# Mutations at the interface of a minibinder and a YCII-related protein

The target is a YCII-related domain-containing protein from Bacillota.

Target sequence: MKKTYVILLEDTEKQLNRDVIARHVSHLKGFDSEGMLIICGPFEDYRGGMIILNCNSLEEAHMLAKKDPFVSEGYRSYSVRTLEVADKSNNFLG

Starting binder sequence: GYLSKEEKDSADDAIKVAKESPGLSSDAAAKIEKIINKLKAVKSEKEYLEVKKILLKELRKEYKKAGIEIPPFLMWGL

Here is the predicted structure of the unmutated complex.
């Protein structure tokens, strides 16, 4: 069964600065270097962003999200959705 | 207004980031500044997202033309 974890970031009242953004980017690069980053970025048409990971569990996704400086320092709140992957390899679950 | 004082201060920082971008022309920075000033004046979330879409399009165009990456603050901070 193929799962990914979708971390949804939401704005808080606390405004980002250059320093925390740089540390956030380093955090994302860490995911990429470990081979767990599927895709990430800020939304164009919604105030927020998304990080999609192929980590090992929902519990791990929560732990990883909380280590993001955006989250741990209160600049963003987050939630996680477990996504059952539908793609060519499983006939889009059909 | 729709944006808080803190959000408007962040927009001012974004203008500085654009003006400080090595290789970005003063004309490109001025276009970006004009759009960010419009963003500061929006009256609703709908207007904010409409102007932000215009800003992102201009950022992609001007930074690609300059051959440099869009600074992270301009993508994540607004």
């Amino acid at each position: 069964m193929k799962k990914t974890y979708v971390i949804l970031l939401e704005d808080t009242e606390k405004q980002l600065n250059r320093d925390v953004i740089a540390r956030h980017v380093s955090h994302l690069k860490g995911f990429d270097s470990e081979g767990m980053l599927i895709i990430c970025g800020p939304f164009e048409d919604y105030r927020g962003g998304m990080i999609i990971l192929n980590c090992n569990s929902l519990e791990e996704a929560h732990m990883l999200a909380k280590k993001d400086p955006f989250v741990s320092e209160g600049y963003r709140s987050y939630s996680v959705r477990t996504l059952e992957v539908a793609d060519k390899s499983n006939n889009f679950l059909g | 207004g729709y944006l808080s004082k803190e959000e408007k201060d962040s927009a001012d920082d974004a203008i500085k980031v654009a003006k400080e971008s090595p290789g970005l022309s003063s004309d490109a920075a001025a276009k970006i500044e004009k759009i960010i000033n419009k963003l500061k004046a929006v009256k609703s979330e709908k207007e904010y997202l409409e102007v932000k879409k215009i800003l992102l399009k201009e950022l992609r165009k001007e930074y690609k033309k300059a051959g440099i990456e869009i600074p992270p603050f301009l993508m994540w901070g607004l």

All structures and binding effects here are model predictions, and experiments might show otherwise.

## Target Arg18 and the loop around Glu44

The first mutant changes binder valine 17 to glutamate and lysine 53 to arginine, and is predicted to bind more tightly. In helix 1, Glu17 forms a salt bridge with target Arg18, which valine only grazed. In helix 3, Arg53 has less contact with target Glu44 than lysine had. The new charge pair is the likelier benefit, though neither mutation is tested alone. This mutant becomes the parent sequence, the basis for further mutation and comparison.

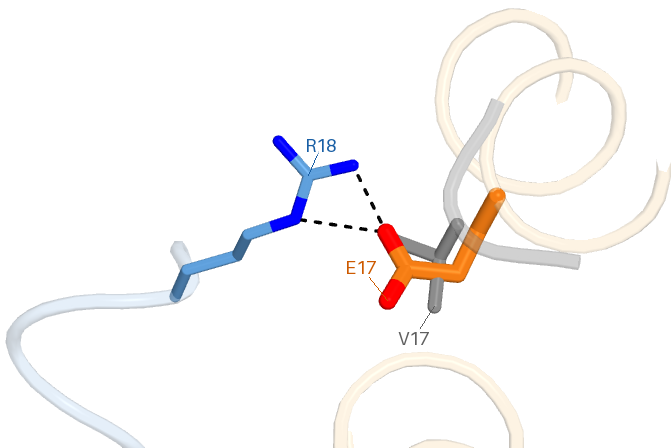
Valine 17 to glutamate beside target Arg18, with the old side chain gray, the new one orange and target residues blue. Only one of the repeated predictions is pictured each time, with dashes for its possible hydrogen bonds; the text counts only contacts that most of the models share.

Mutating leucine 49 to phenylalanine in helix 3 is predicted to improve binding. Leucine lay against target Asp45 and Tyr46, while the broader ring also reaches Glu44 and Arg47, probably covering the loop better. Phe49 is carried forward.

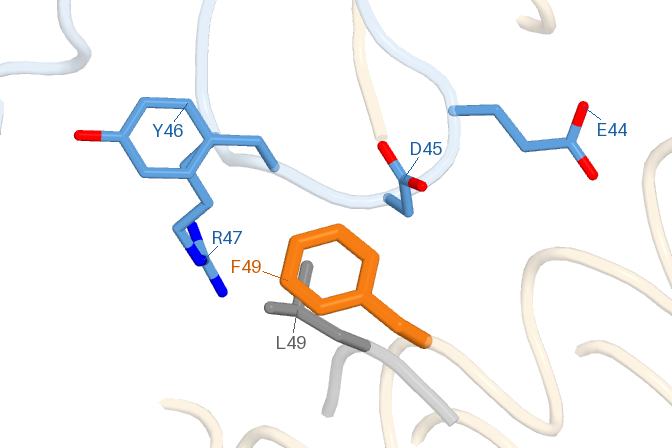
Leucine 49 to phenylalanine, with target Glu44, Asp45, Tyr46 and Arg47.

Further along helix 3, leucine 56 to isoleucine is inferior by the score. Both side chains rest on target Glu44, but binder Tyr48 loses contact with target Arg47. Branching nearer the backbone may shift how the helix sits.

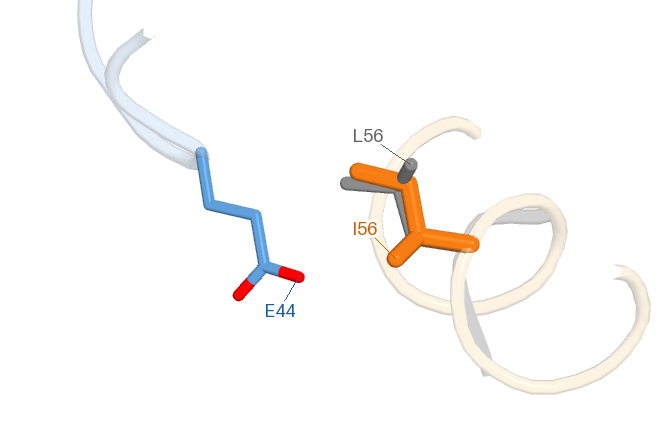
Leucine 56 to isoleucine, with target Glu44.

## Binder helix 1 near target Gln15

Glutamate 6 to alanine leaves predicted binding essentially unchanged. Either residue only brushes target Gln15, so the charge seems dispensable. The parent sequence stays as it is.

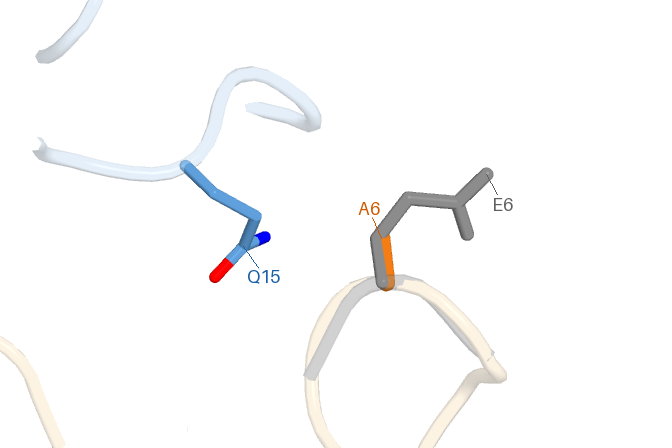
Glutamate 6 to alanine, with target Gln15.

Alanine 11 to leucine is about level with the parent sequence by the score and is not adopted. Neither side chain makes a lasting contact with the target.

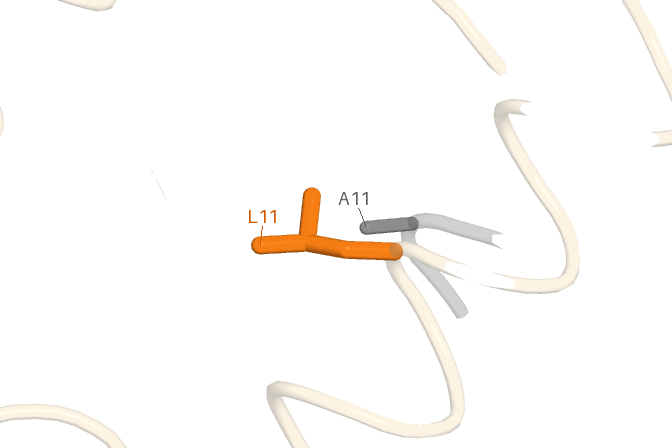
Alanine 11 to leucine, with no target residue near enough to draw.

Changing glutamate 7 to threonine is predicted to impair binding. The salt bridge to target Arg47 disappears, and the short, neutral threonine only skims Gln15. Binder Phe49 also leaves target Glu44. A new backbone hydrogen bond from binder Gly77 to target Gln15 apparently cannot compensate.

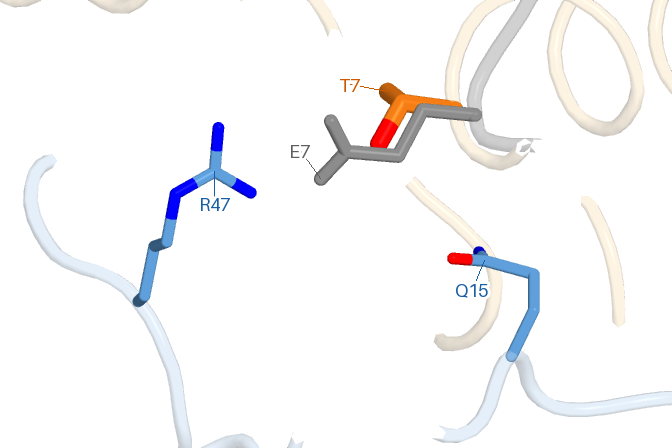
Glutamate 7 to threonine, with target Gln15 and Arg47.

## Binder helices 3 and 4

The mutant with tyrosine 48 to lysine and phenylalanine 73 to arginine is predicted to bind far more weakly. In the parent sequence, Tyr48 lies against target Arg47, and Phe73 of helix 4 against Asn17 and Ile21. The mutant cannot be placed reliably, so its contacts are unknown. Replacing rings with positive charges near target Arg47 and Arg18 is a plausible cause.

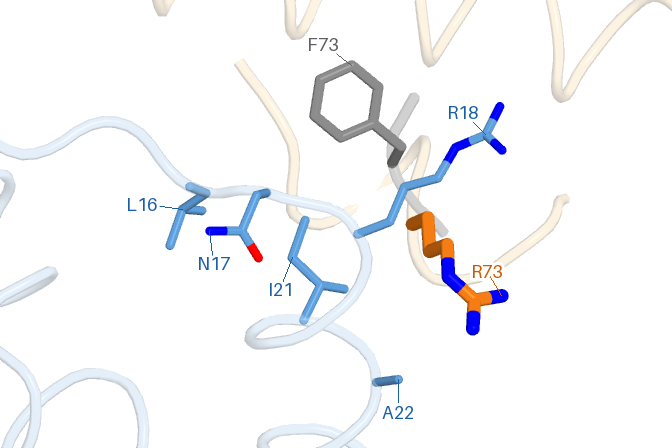
Phenylalanine 73 to arginine, with target Leu16, Asn17, Arg18, Ile21 and Ala22.

Phenylalanine 49 to histidine, together with glycine 77 to tyrosine, is far inferior by the score. No dependable binding geometry emerges. Histidine is more polar than the ring that covered target Glu44 through Arg47, and tyrosine adds bulk where glycine just met target Leu16 and Ile21. Either could be responsible.

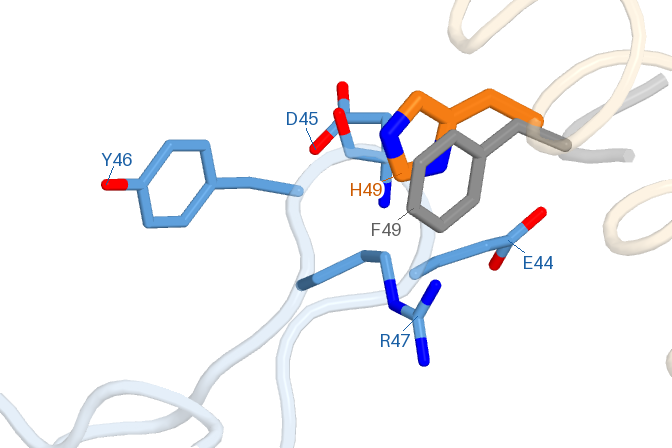
Phenylalanine 49 to histidine, with target Glu44, Asp45, Tyr46 and Arg47.

## Binder helix 1 and the target's Phe43–Glu44 segment

Combining glutamate 6 to alanine, alanine 11 to leucine and alanine 14 to methionine gives a mutant that is superior by the score. Ala6 still only brushes target Gln15, and positions 11 and 14 have no steady target contact. The differences lie elsewhere: binder Ser10 hydrogen-bonds to target Gln15, and binder Lys52 bonds to the backbone of target Phe43 and leans on Glu44, which binder Phe49 releases. The first two mutations were neutral singly, so Met14 or the combination may adjust the packing of the helices. All three enter the parent sequence.

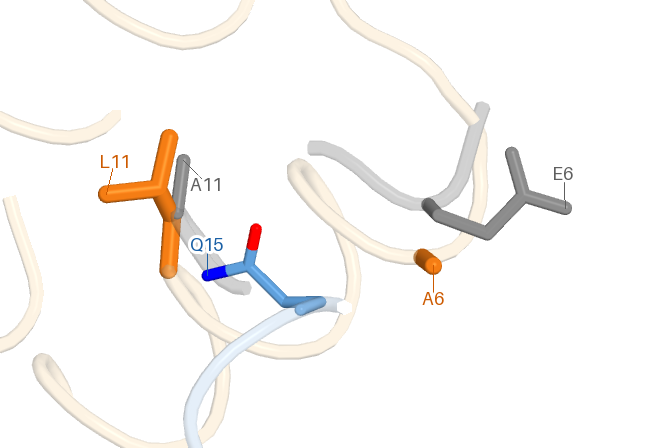
Glutamate 6 to alanine and alanine 11 to leucine, with target Gln15.

With leucine 56 to aspartate, the binder is predicted to bind more weakly. A negative charge now sits by target Glu44 in place of nonpolar packing, and probably repels it. The new Ser10 and Lys52 interactions vanish. The mutant regains the contact of binder Phe49 with target Glu44, and adds hydrogen bonds from binder Arg53 to the Glu44 backbone and from the binder Leu78 backbone to target Arg76, but these seem insufficient.

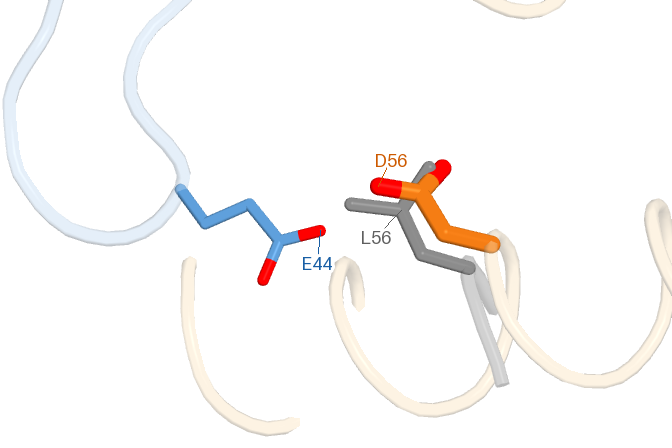
Leucine 56 to aspartate, with target Glu44.

Glutamate 17 to valine, lysine 52 to glutamine and leucine 56 to lysine are together predicted to impair binding severely. Val17 touches target Arg18 without a salt bridge, Gln52 loses the hydrogen bond to target Phe43, and Lys56 barely reaches target Pro42 instead of pairing with Glu44. Binder Phe49 and Arg53 engage Glu44, but binder Trp76 loses target Phe70. The losses cannot be separated.

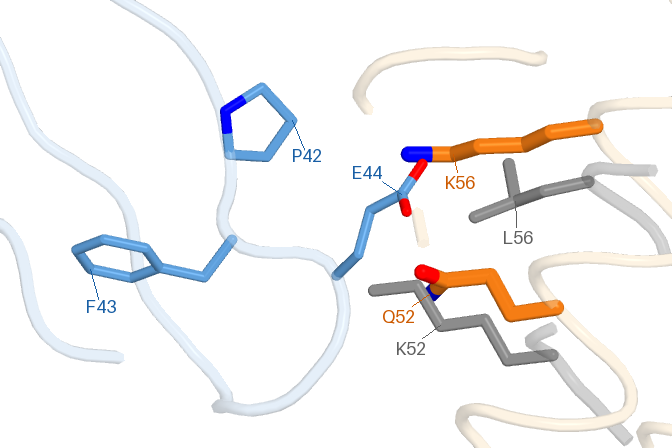
Lysine 52 to glutamine and leucine 56 to lysine, with target Pro42, Phe43 and Glu44.

## Target Arg18, Arg47 and the patch around Ile21

The mutant carrying glutamate 17 to aspartate and tyrosine 48 to isoleucine is inferior by the score. Asp17 keeps the salt bridge to target Arg18, which also gains a hydrogen bond from the binder Asp13 backbone. Ile48, however, scarcely meets target Arg47. Binder Glu45 pairs with that arginine, while binder Tyr2 and Ser10 lose their hydrogen bonds to the target. The missing ring is the more likely cause.

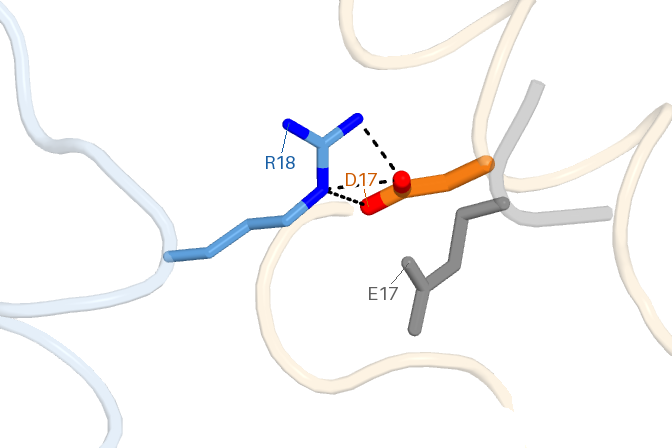
Glutamate 17 to aspartate, with target Arg18.

Glutamate 17 to valine with tryptophan 76 to glutamate is predicted to weaken binding greatly. The salt bridge to target Arg18 is again lost. In helix 4, Trp76 spanned a largely nonpolar target patch of Ile21, His24, Leu28, Gly41, Pro42 and Phe70, whereas glutamate reaches only Ile21 and Pro42. A smaller, charged side chain probably suits this surface poorly, although its effect is not isolated.

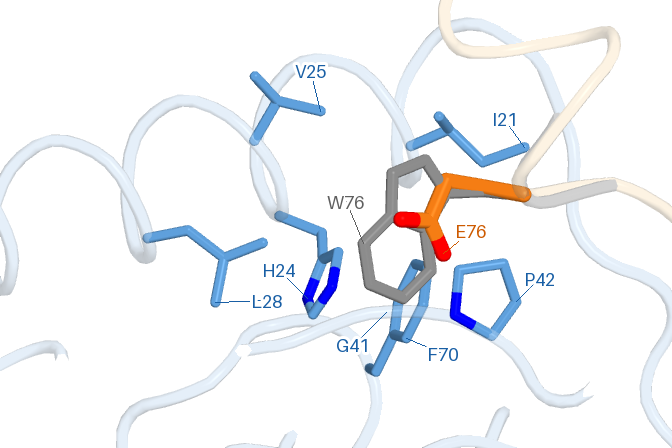
Tryptophan 76 to glutamate, with target Ile21, His24, Val25, Leu28, Gly41, Pro42 and Phe70.

A mutant with alanine 6 to glycine, glutamate 7 to lysine and tyrosine 48 to leucine is predicted to bind more weakly. Gly6 stays marginal to target Gln15 and may loosen helix 1. Lys7 keeps contact with Gln15 but cannot pair with target Arg47, and Leu48 has no steady contact. Binder Glu45 again bridges to Arg47, and the Tyr2 and Ser10 hydrogen bonds again disappear.

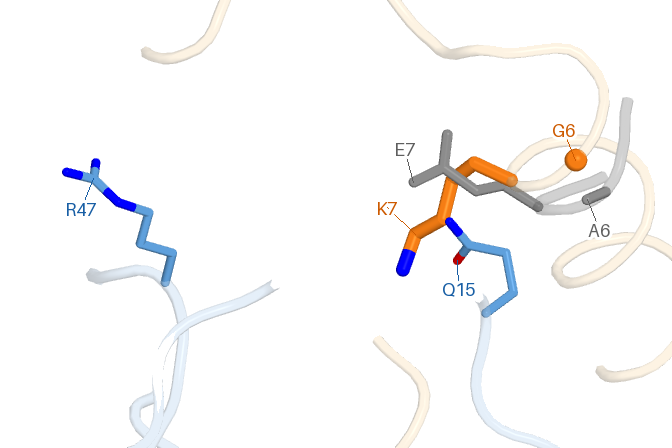
Glutamate 7 to lysine and alanine 6 to glycine, with target Gln15 and Arg47.

Mutating glutamate 17 to tyrosine, phenylalanine 49 to isoleucine and phenylalanine 73 to glutamine is far inferior by the score. The mutant's position on the target is too uncertain to read contacts from. It removes the charge facing target Arg18 and the rings on Asp45–Arg47 and by Ile21, so no single cause can be assigned.

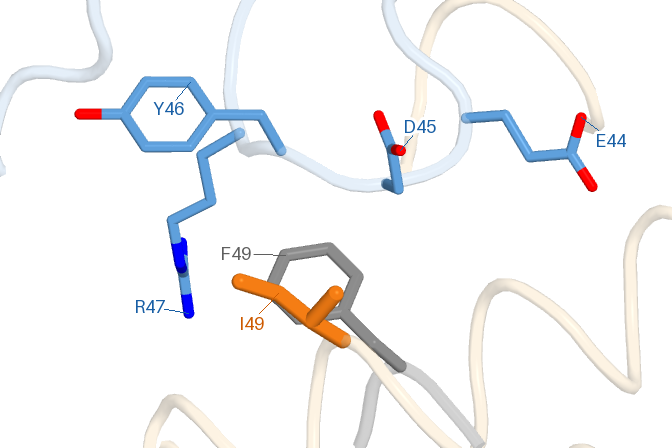
Phenylalanine 49 to isoleucine, with target Glu44, Asp45, Tyr46 and Arg47.

On its own, phenylalanine 73 to histidine is predicted to impair binding sharply. Histidine still meets target Arg18 and Ile21 but loses Asn17, and binder Ser10 loses its bond to target Gln15. So large an effect suggests that the site needs a nonpolar ring, consistent with the arginine and glutamine mutants.

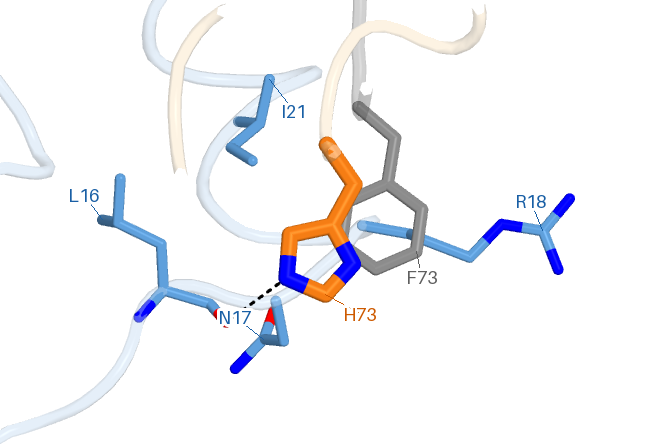
Phenylalanine 73 to histidine, with target Leu16, Asn17, Arg18 and Ile21.

## The target's Phe43–Arg47 loop and binder helix 4

Tyrosine 48 to arginine plus lysine 52 to arginine is inferior by the score. Arg52 retains lysine's contacts and adds a hydrogen bond to the backbone of target Glu44. Arg48 rests on target Arg47 but brings like charges together, the more probable liability. Once more, binder Glu45 pairs with Arg47 and binder Tyr2 loses its bond to it.

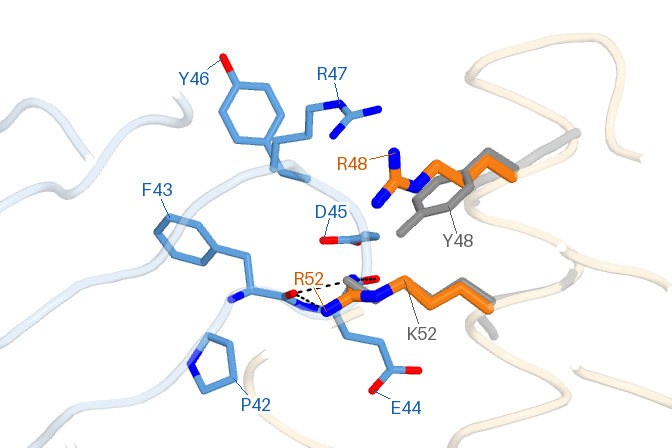
Lysine 52 to arginine and tyrosine 48 to arginine, with target Pro42 through Arg47.

Arginine 53 to valine, proline 72 to alanine and glycine 77 to serine together make little difference to predicted binding, and are not retained. Val53 sits more closely on target Glu44, while Ala72 and Ser77 remain at the fringe near target Ile21. The binder's Ser10 bond to Gln15 and Phe73 contact with Ile21 are lost, so gains and losses may offset each other.

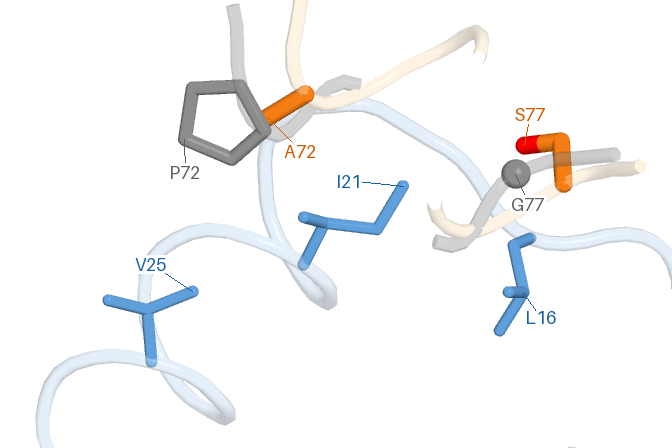
Glycine 77 to serine and proline 72 to alanine, with target Leu16, Ile21 and Val25.

## The complex and the target's preferences

The best design is the last parent sequence, which differs from the start by Ala6, Leu11, Met14, Glu17, Phe49 and Arg53. It is far superior to the start by the score, and its interface is predicted with confidence.

Final binder sequence: GYLSKAEKDSLDDMIKEAKESPGLSSDAAAKIEKIINKLKAVKSEKEYFEVKRILLKELRKEYKKAGIEIPPFLMWGL

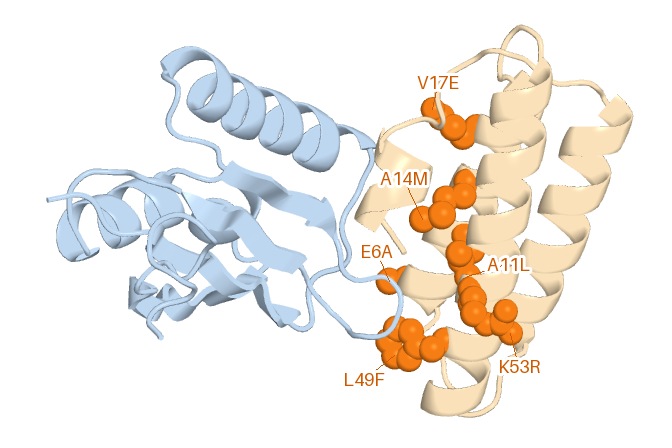
The final complex, with the target pale blue, the binder pale orange and side chains that differ from the start as orange spheres.

The predictions favor large aromatic side chains on the binder: Trp76 on the target's Ile21–Phe70 patch, Phe73 by Asn17, Arg18 and Ile21, Phe49 across Asp45 to Arg47, and Tyr48 against Arg47. They also favor acidic partners for the target's arginines, with binder Glu7 facing Arg47 and Glu17 facing Arg18.

Around target Glu44, the preferred model has binder Leu56 for nonpolar packing, Lys52 bonding to the neighboring Phe43 backbone, and Arg60 forming a salt bridge. Hydrogen bonds from binder Tyr2 to Arg47 and Ser10 to Gln15 complete the interface. Binder positions 6 and 11 appear tolerant, as do 53, 72 and 77 toward the small residues tried together.

The predictions disfavor polar or charged replacements for the aromatic residues, positive charge near target Arg47, and isoleucine or a charged residue at binder position 56.